# Mutating a minibinder against a Tfx family DNA-binding protein

The target was a Tfx family DNA-binding protein from Candidatus Hadarchaeia.

Target sequence: MPKDTFLTDMQVKILELRARGLTQSQIADQLKTSRANICIIERRARENLAKAERTVKFAAKLRAPAIIELKPGDDIMDAPKMIFEAADGAKIKVNLSTPEIIAKIKESSGNRLQGRSVRERIELVLTRDGGLLVY

Starting minibinder: SMSQLEQAIEAVEKEARRQLRSTLKLAEKNGDEDQVKRMKRLRRRVERLAKRAKKYAKKPDKQEPAVIKAAMMALIILEAMNAAEEMS

Structure prediction before any mutation:
């Protein structure tokens, strides 16, 4: 198993068991330790996972062909035009249609929308393959 | 159709391979054999991380390990950029 700089092997195991639906008590029983100990290890694992997620986001943005910002008050129906214009400037073919772009924004950031209006800042990262990441 | 995690993994992999290619060429131009060996090791590590991250990203119970492997590739980008700066 390759060495993991963000999580210990035990932290990875606990997160995998949680993802399979086991409770902290069930994991504690299986690993012959207390629920309190599992809780501590999981909390640390979650903190380290959040750091890893921020690192991936940083790297995905580092040399992205384009990044489009949606600010509070913006209308998400304007996002496809903004993306296509940025893609044209970067000479990238966007691999999503207008409806697919809107659907992806809603799926990834629906909690930051009020209807069509952006409530909290959203970043749209255009990838070199014409995909879209929503942060 | 790929998930957002899968798309992020591919974006990071491509950037890592691009940066390593550039840094490797610089190391070769400078005759820096230690950096050539290091960059080749990092390139092989990126290949293994990307393969495993993509495999894990398809499994519901392996999403977190997939993110970790993608993050390790992202750190390799920074390592390669630092090596290029040192040789400049």

All structures and binding outcomes here are computer predictions, not measurements.

## Step 1: A74E

Predicted affinity fell sharply with A74E. Ala74, in the binder's third helix, had rested against the target's Thr55, and with glutamate there the model could not place the binder reliably. A long, charged side chain probably fitted poorly where a methyl group had sufficed. The starting design remained the template, the base for further mutations.

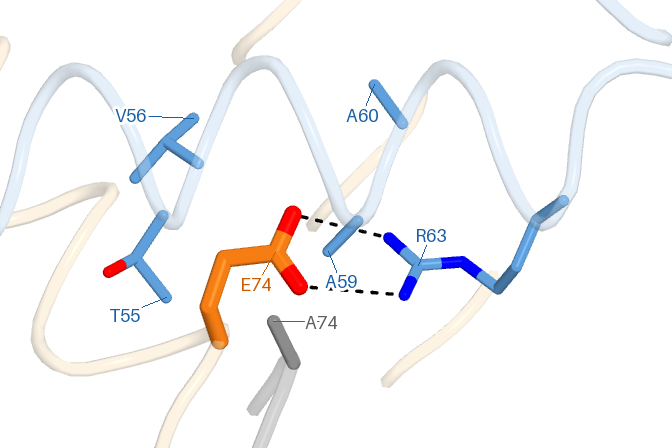
A74E near the target's Thr55, Val56 and Ala59, with the old side chain gray, the new one orange and target residues blue. Only one of the repeated predictions is pictured each time, with dashes for its possible hydrogen bonds; the text counts only contacts that most of the models share.

## Step 2: R18A and L75Y

Together, R18A and L75Y were predicted to be harmless but no help. In the binder's first helix, Ala18 removed a positive charge near the target's Arg63 and Arg128. In the third, Tyr75 kept leucine's contact with the target's Phe6 but traded Thr55 for Pro2. The effects may have been small or may have cancelled, and neither mutation was kept.

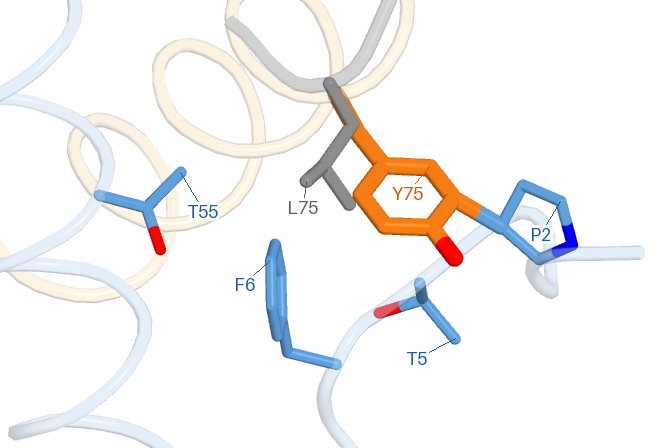
L75Y beside the target's Pro2, Phe6 and Thr55.

## Step 3: E15R and A71S

E15R with A71S was predicted to weaken binding severely, leaving no dependable complex. The binder's Glu15 had formed a salt bridge with the target's Arg63, which arginine would be expected to repel. Serine put a polar hydroxyl where the binder's Ala71 had nestled among the target's Phe6, Ala52 and Thr55. Either could have been responsible, and both were dropped.

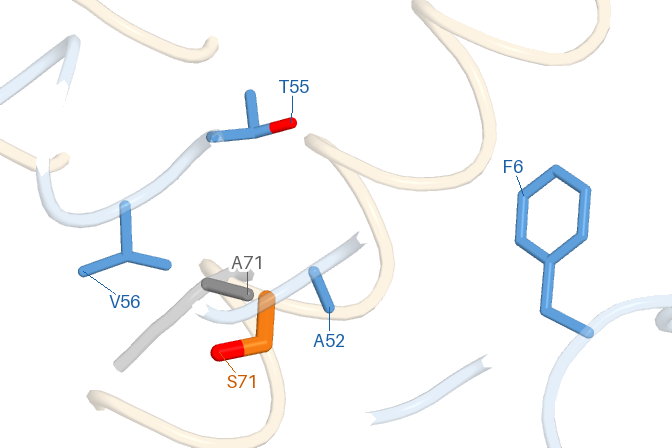
A71S among the target's Phe6, Ala52, Thr55 and Val56.

## Step 4: Q4Y and A8L

The predicted effect of Q4Y and A8L was strongly negative. Both first-helix positions had touched Leu133 on a target strand, and the binder's Gln4 had also hydrogen-bonded to the backbone of Val134. The larger side chains may have crowded that strand, although the variant's placement was too uncertain to tell. The template stood.

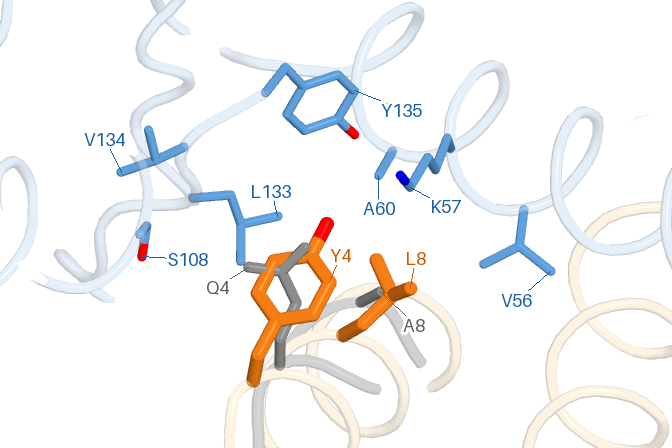
Q4Y and A8L near the target's Leu133, Val134 and Tyr135.

## Step 5: V12L, E15R and E64N

With V12L, E15R and E64N, the modelled interface deteriorated badly, and no trustworthy arrangement emerged. Leucine added bulk where the binder's Val12 had met the target's Ala59 and Ala60. The other mutations removed the acids that had paired with the target's Arg63 and Arg46. Crowding and lost salt bridges were both plausible causes, and the set was discarded.

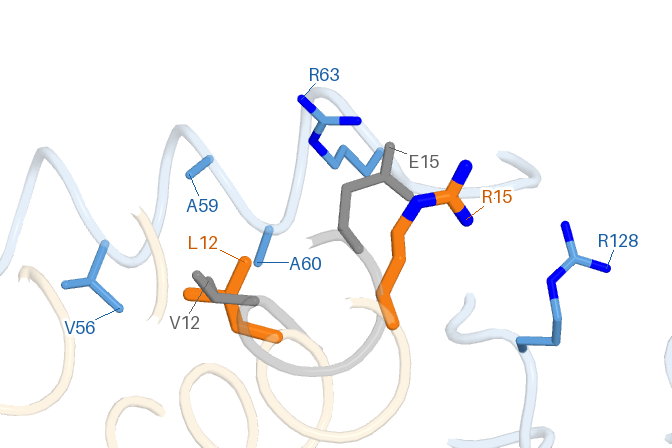
E15R and V12L near the target's Ala59, Ala60 and Arg63.

## Step 6: Q4T, A74W and L78I

Q4T, A74W and L78I were predicted to be very harmful, leaving the binder's position unresolved. Threonine may have been too short for Gln4's hydrogen bond to the target's Val134, while isoleucine reshaped the side chain facing the target's Phe58. Tryptophan, like glutamate earlier, was far bigger than the Ala74 it replaced, again suggesting little room beside the target's Thr55. None was retained.

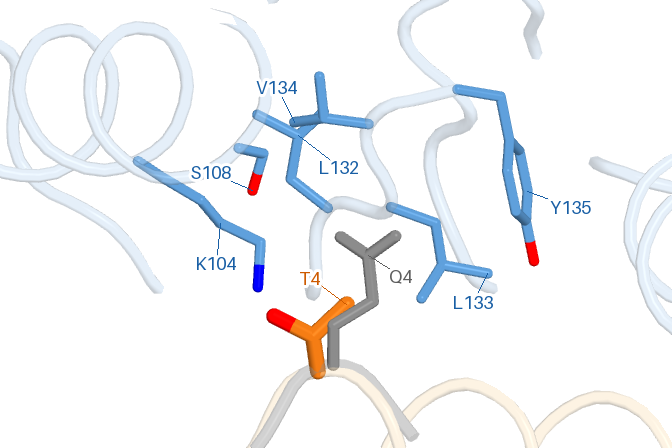
Q4T near the target's Leu133 and Val134, with the variant laid onto the earlier design's pose.

## Step 7: R52D and A70V

R52D and A70V brought a steep fall in predicted affinity, with no credible docking. Arg52, in the binder's second helix, had made no consistent target contact, so any harm from reversing its charge was probably indirect. The binder's Ala70 had lain against the target's Val56, where a branched side chain may not have fitted. The template was unchanged.

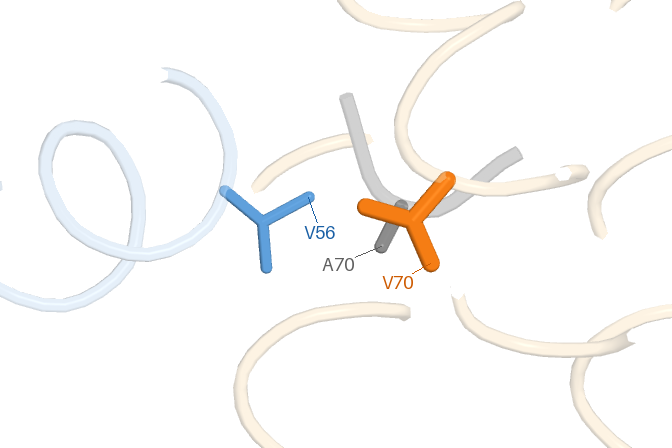
A70V opposite the target's Val56.

## Step 8: L75M and L78F

L75M and L78F were predicted to strengthen binding. In the binder's third helix, Met75 stayed against the target's Phe6 but let go of Thr55, and Phe78 took over leucine's contact with the target's Phe58. Flexible methionine and an aromatic pairing may have suited these rings better, though their contributions could not be separated. This variant became the template.

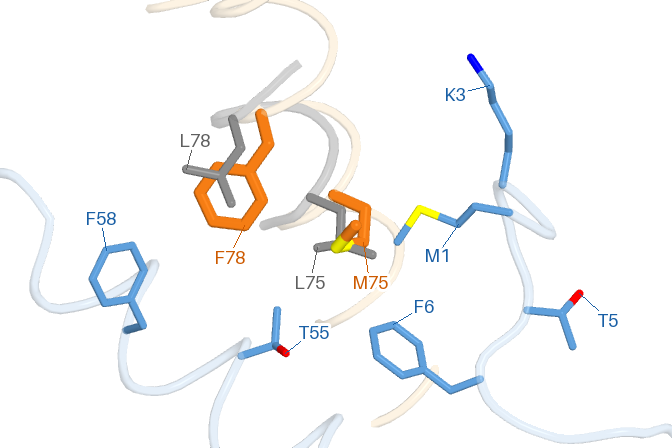
L75M and L78F with the target's Phe6, Thr55 and Phe58.

## Step 9: M72G

M72G left predicted affinity essentially unchanged. Met72, in the binder's third helix, had leaned on the target's Asp4, whereas glycine only grazed Asp4 and Phe6. Contacts appeared elsewhere, including a hydrogen bond from the binder's Gln19 to the target's Arg63. The methionine seemed dispensable, but it stayed in the template.

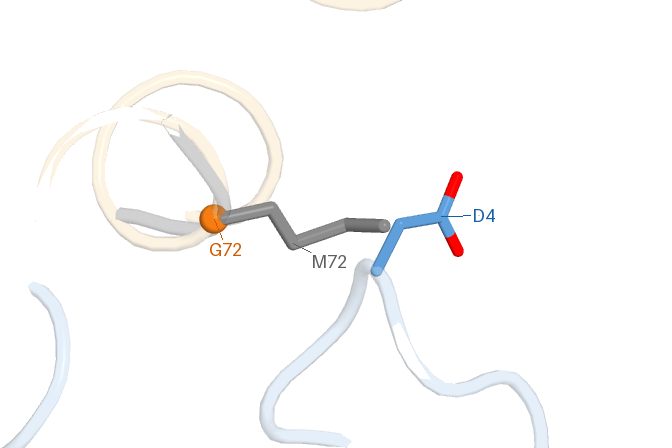
M72G next to the target's Asp4.

## Step 10: Q4I, K62G and V67K

The modelled interface deteriorated drastically under Q4I, K62G and V67K, and the binder had no convincing placement. Isoleucine's side chain could not hydrogen-bond to the target's Val134, and glycine removed the binder loop's salt bridge to the target's Glu16. Lysine brought charge to where the binder's Val67 had sat among the target's Leu49, Ala52 and Glu53. With blame impossible to assign, all were dropped.

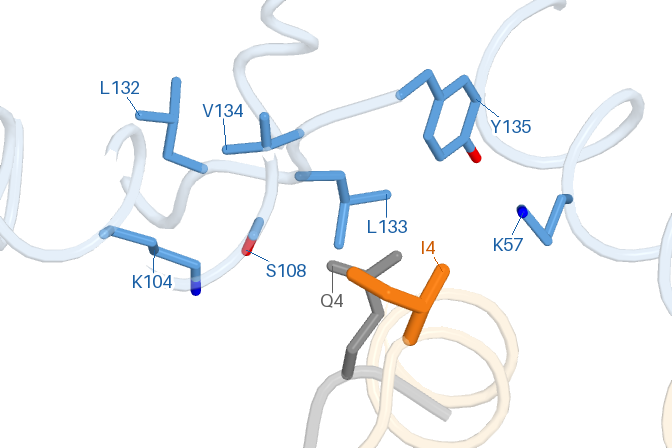
Q4I beside the target's Leu133, Val134 and Tyr135.

## Step 11: Q4N

On its own, Q4N was predicted to be helpful. The binder's Asn4 preserved glutamine's contacts with the target's Leu133 and Val134, including the backbone hydrogen bond. A shorter amide might hold that bond with less loss of flexibility, but the similar contacts did not explain the gain. Asn4 joined the template.

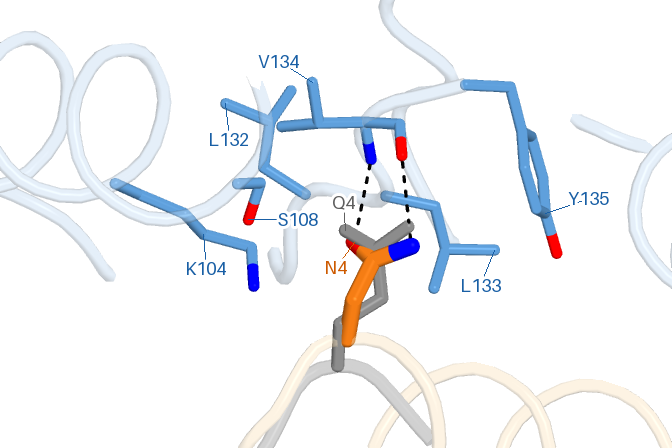
Q4N against the target's Leu133 and Val134.

## Step 12: Q7L, E15N and D61K

Predicted affinity rose with Q7L, E15N and D61K. The binder's Gln7 had only brushed the target's strand, while Leu7 made a hydrophobic contact with Leu133. Asn15 gave up the salt bridge to the target's Arg63 and hydrogen-bonded to the backbone of Ala59 and Leu62, so that bridge was evidently replaceable. Position 61, in a binder loop, remained peripheral. All three mutations were carried forward, with the credit undivided.

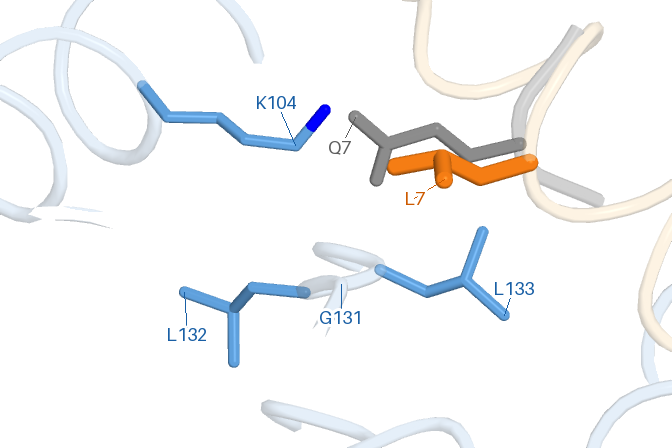
Q7L near the target's Gly131, Leu132 and Leu133.

## Step 13: Q19S

The predicted effect of Q19S was neutral. In the binder's first helix, Ser19 hydrogen-bonded to the target's Arg63, which glutamine had only skimmed. Such a bond, probably competing with water, may have been worth little. The template kept Gln19.

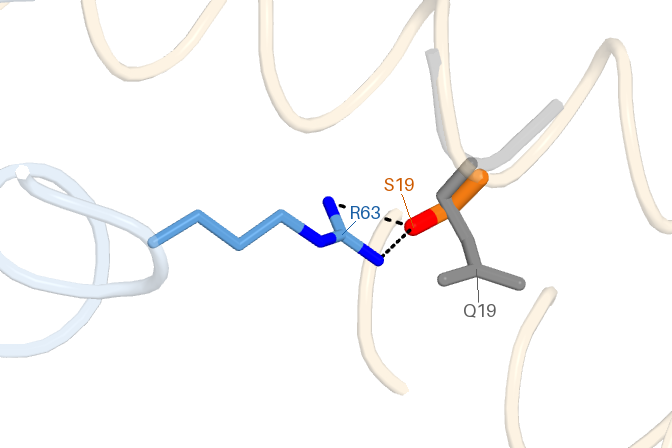
Q19S beside the target's Arg63.

## Step 14: A11V and P65M

The modelled interface improved with A11V and P65M. The binder's Val11 kept alanine's contact with the target's Ala60 and also reached Thr127. Early in the third helix, Met65 met the target's Val12, where proline had lacked a stable partner. Both plausibly buried more nonpolar surface, outweighing the binder's lost hydrogen bond from Asn15 to the target's Leu62. The pair entered the template.

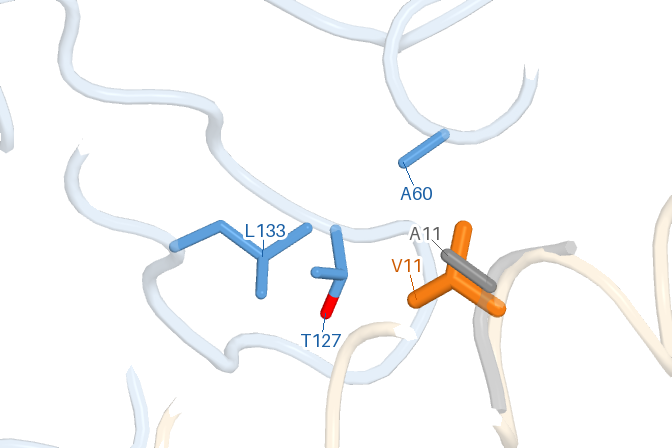
A11V among the target's Ala60, Thr127 and Leu133.

## Step 15: L7H, K62N and M75F

L7H, K62N and M75F were predicted to weaken binding. The binder's His7 touched the same target residues as leucine (Thr127, Gly131, Leu132 and Leu133), but with a more polar side chain. Asn62 lost the salt bridge to the target's Glu16, while Phe75 kept the target's Phe6 and added Asp4. Since tyrosine had seemed tolerated at 75, the other mutations were likelier causes. The template stayed.

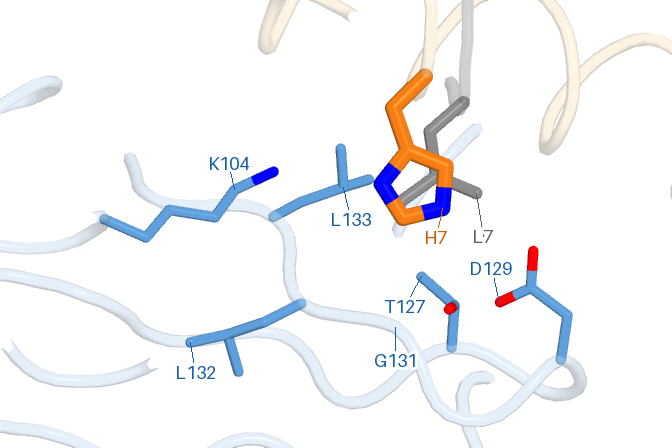
L7H amid the target's Thr127, Gly131, Leu132 and Leu133.

## Step 16: A8M, A71I and I77Q

The combination of A8M, A71I and I77Q was predicted to be highly harmful. The binder's Met8 and Ile71 both pressed against the target's Val56, while Gln77 lost isoleucine's faint contacts with the target's Ala59 and Leu62. The binder shifted, breaking its contacts from Val12 to Ala59, Lys62 to Glu16 and Val67 to Leu49. Added bulk may have levered it out of place, and the mutations were discarded.

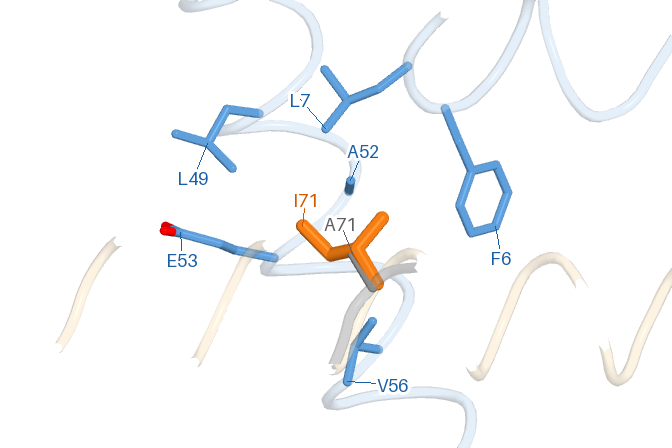
A71I near the target's Phe6, Ala52 and Val56, with the old binder laid onto the new pose.

## Step 17: L7F, A70L and A71S

Predicted affinity plunged with L7F, A70L and A71S, and the model found no reliable binding arrangement. Phenylalanine enlarged the binder's side chain beside the target's Leu133, and leucine did likewise opposite Val56. Serine again added polarity by the target's Phe6 and Ala52. Crowding or a buried hydroxyl could have accounted for the result, and nothing was kept.

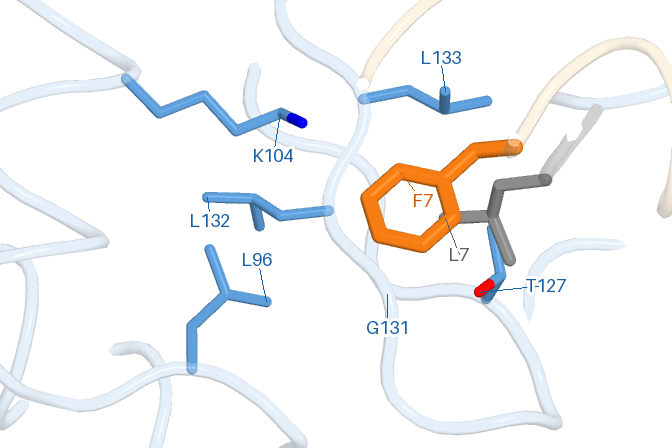
L7F near the target's Thr127, Leu132 and Leu133.

## Step 18: V67K and A70I

The predicted effect of V67K with A70I was heavily negative. The binder's Lys67 lost valine's contacts with the target's Ala52 and Glu53 and scarcely reached Leu49. Ile70 still met the target's Val56, but the binder's Ile68 and Ala71 parted from the target's Leu7 and Ala52, and the Glu16 salt bridge vanished. Charge, bulk or both apparently unseated the third helix, so the template stood.

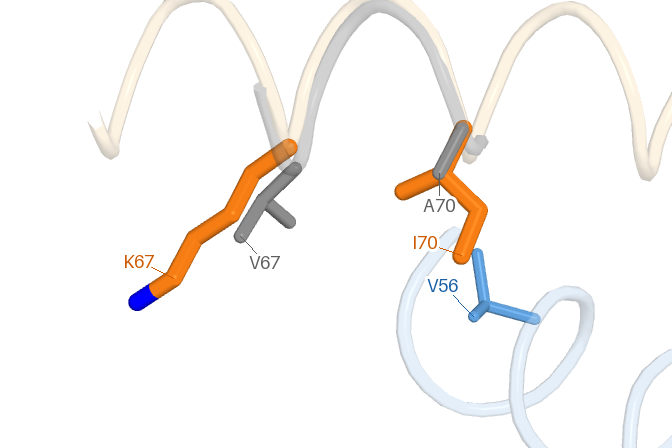
V67K and A70I with the target's Val56, the old binder laid onto the new pose.

## What this target wants from a binder

The best design came from step 14 and carried Q4N, Q7L, A11V, E15N, D61K, P65M, L75M and L78F. Its interface was modelled with confidence, and its predicted binding was far stronger than the starting design's.

Final sequence: SMSNLELAIEVVEKNARRQLRSTLKLAEKNGDEDQVKRMKRLRRRVERLAKRAKKYAKKPKKQEMAVIKAAMMAMIIFEAMNAAEEMS

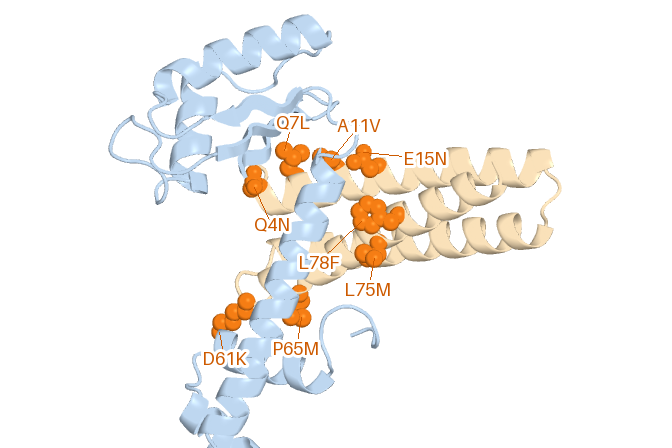
The final complex, with the target pale blue, the binder pale orange and side chains that differ from the start as orange spheres.

On the binder's first helix, the predictions favored a short amide at 4 to hydrogen-bond with the backbone of the target's Val134. They also favored modest hydrophobic residues at 7, 11 and 12 against the target's Leu133, Thr127, Ala59 and Ala60, and asparagine at 15 for the Ala59 backbone.

On the third helix, they favored nonpolar side chains: Met65 against the target's Val12, Val67 and Ile68 around Leu49, Met75 against Phe6 and Phe78 against Phe58. Alanines at 70, 71 and 74 suited the close approach to the target's Ala52, Thr55 and Val56. The best design also retained salt bridges from the binder's Lys14, Lys62 and Glu64 to the target's Asp129, Glu16 and Arg46.

The predictions argued against enlarging those three alanines or the one at 8, and against placing positive charge at 15 or 67. Of these warnings, only A74E was tested alone, so the rest remained inferences from combined mutations.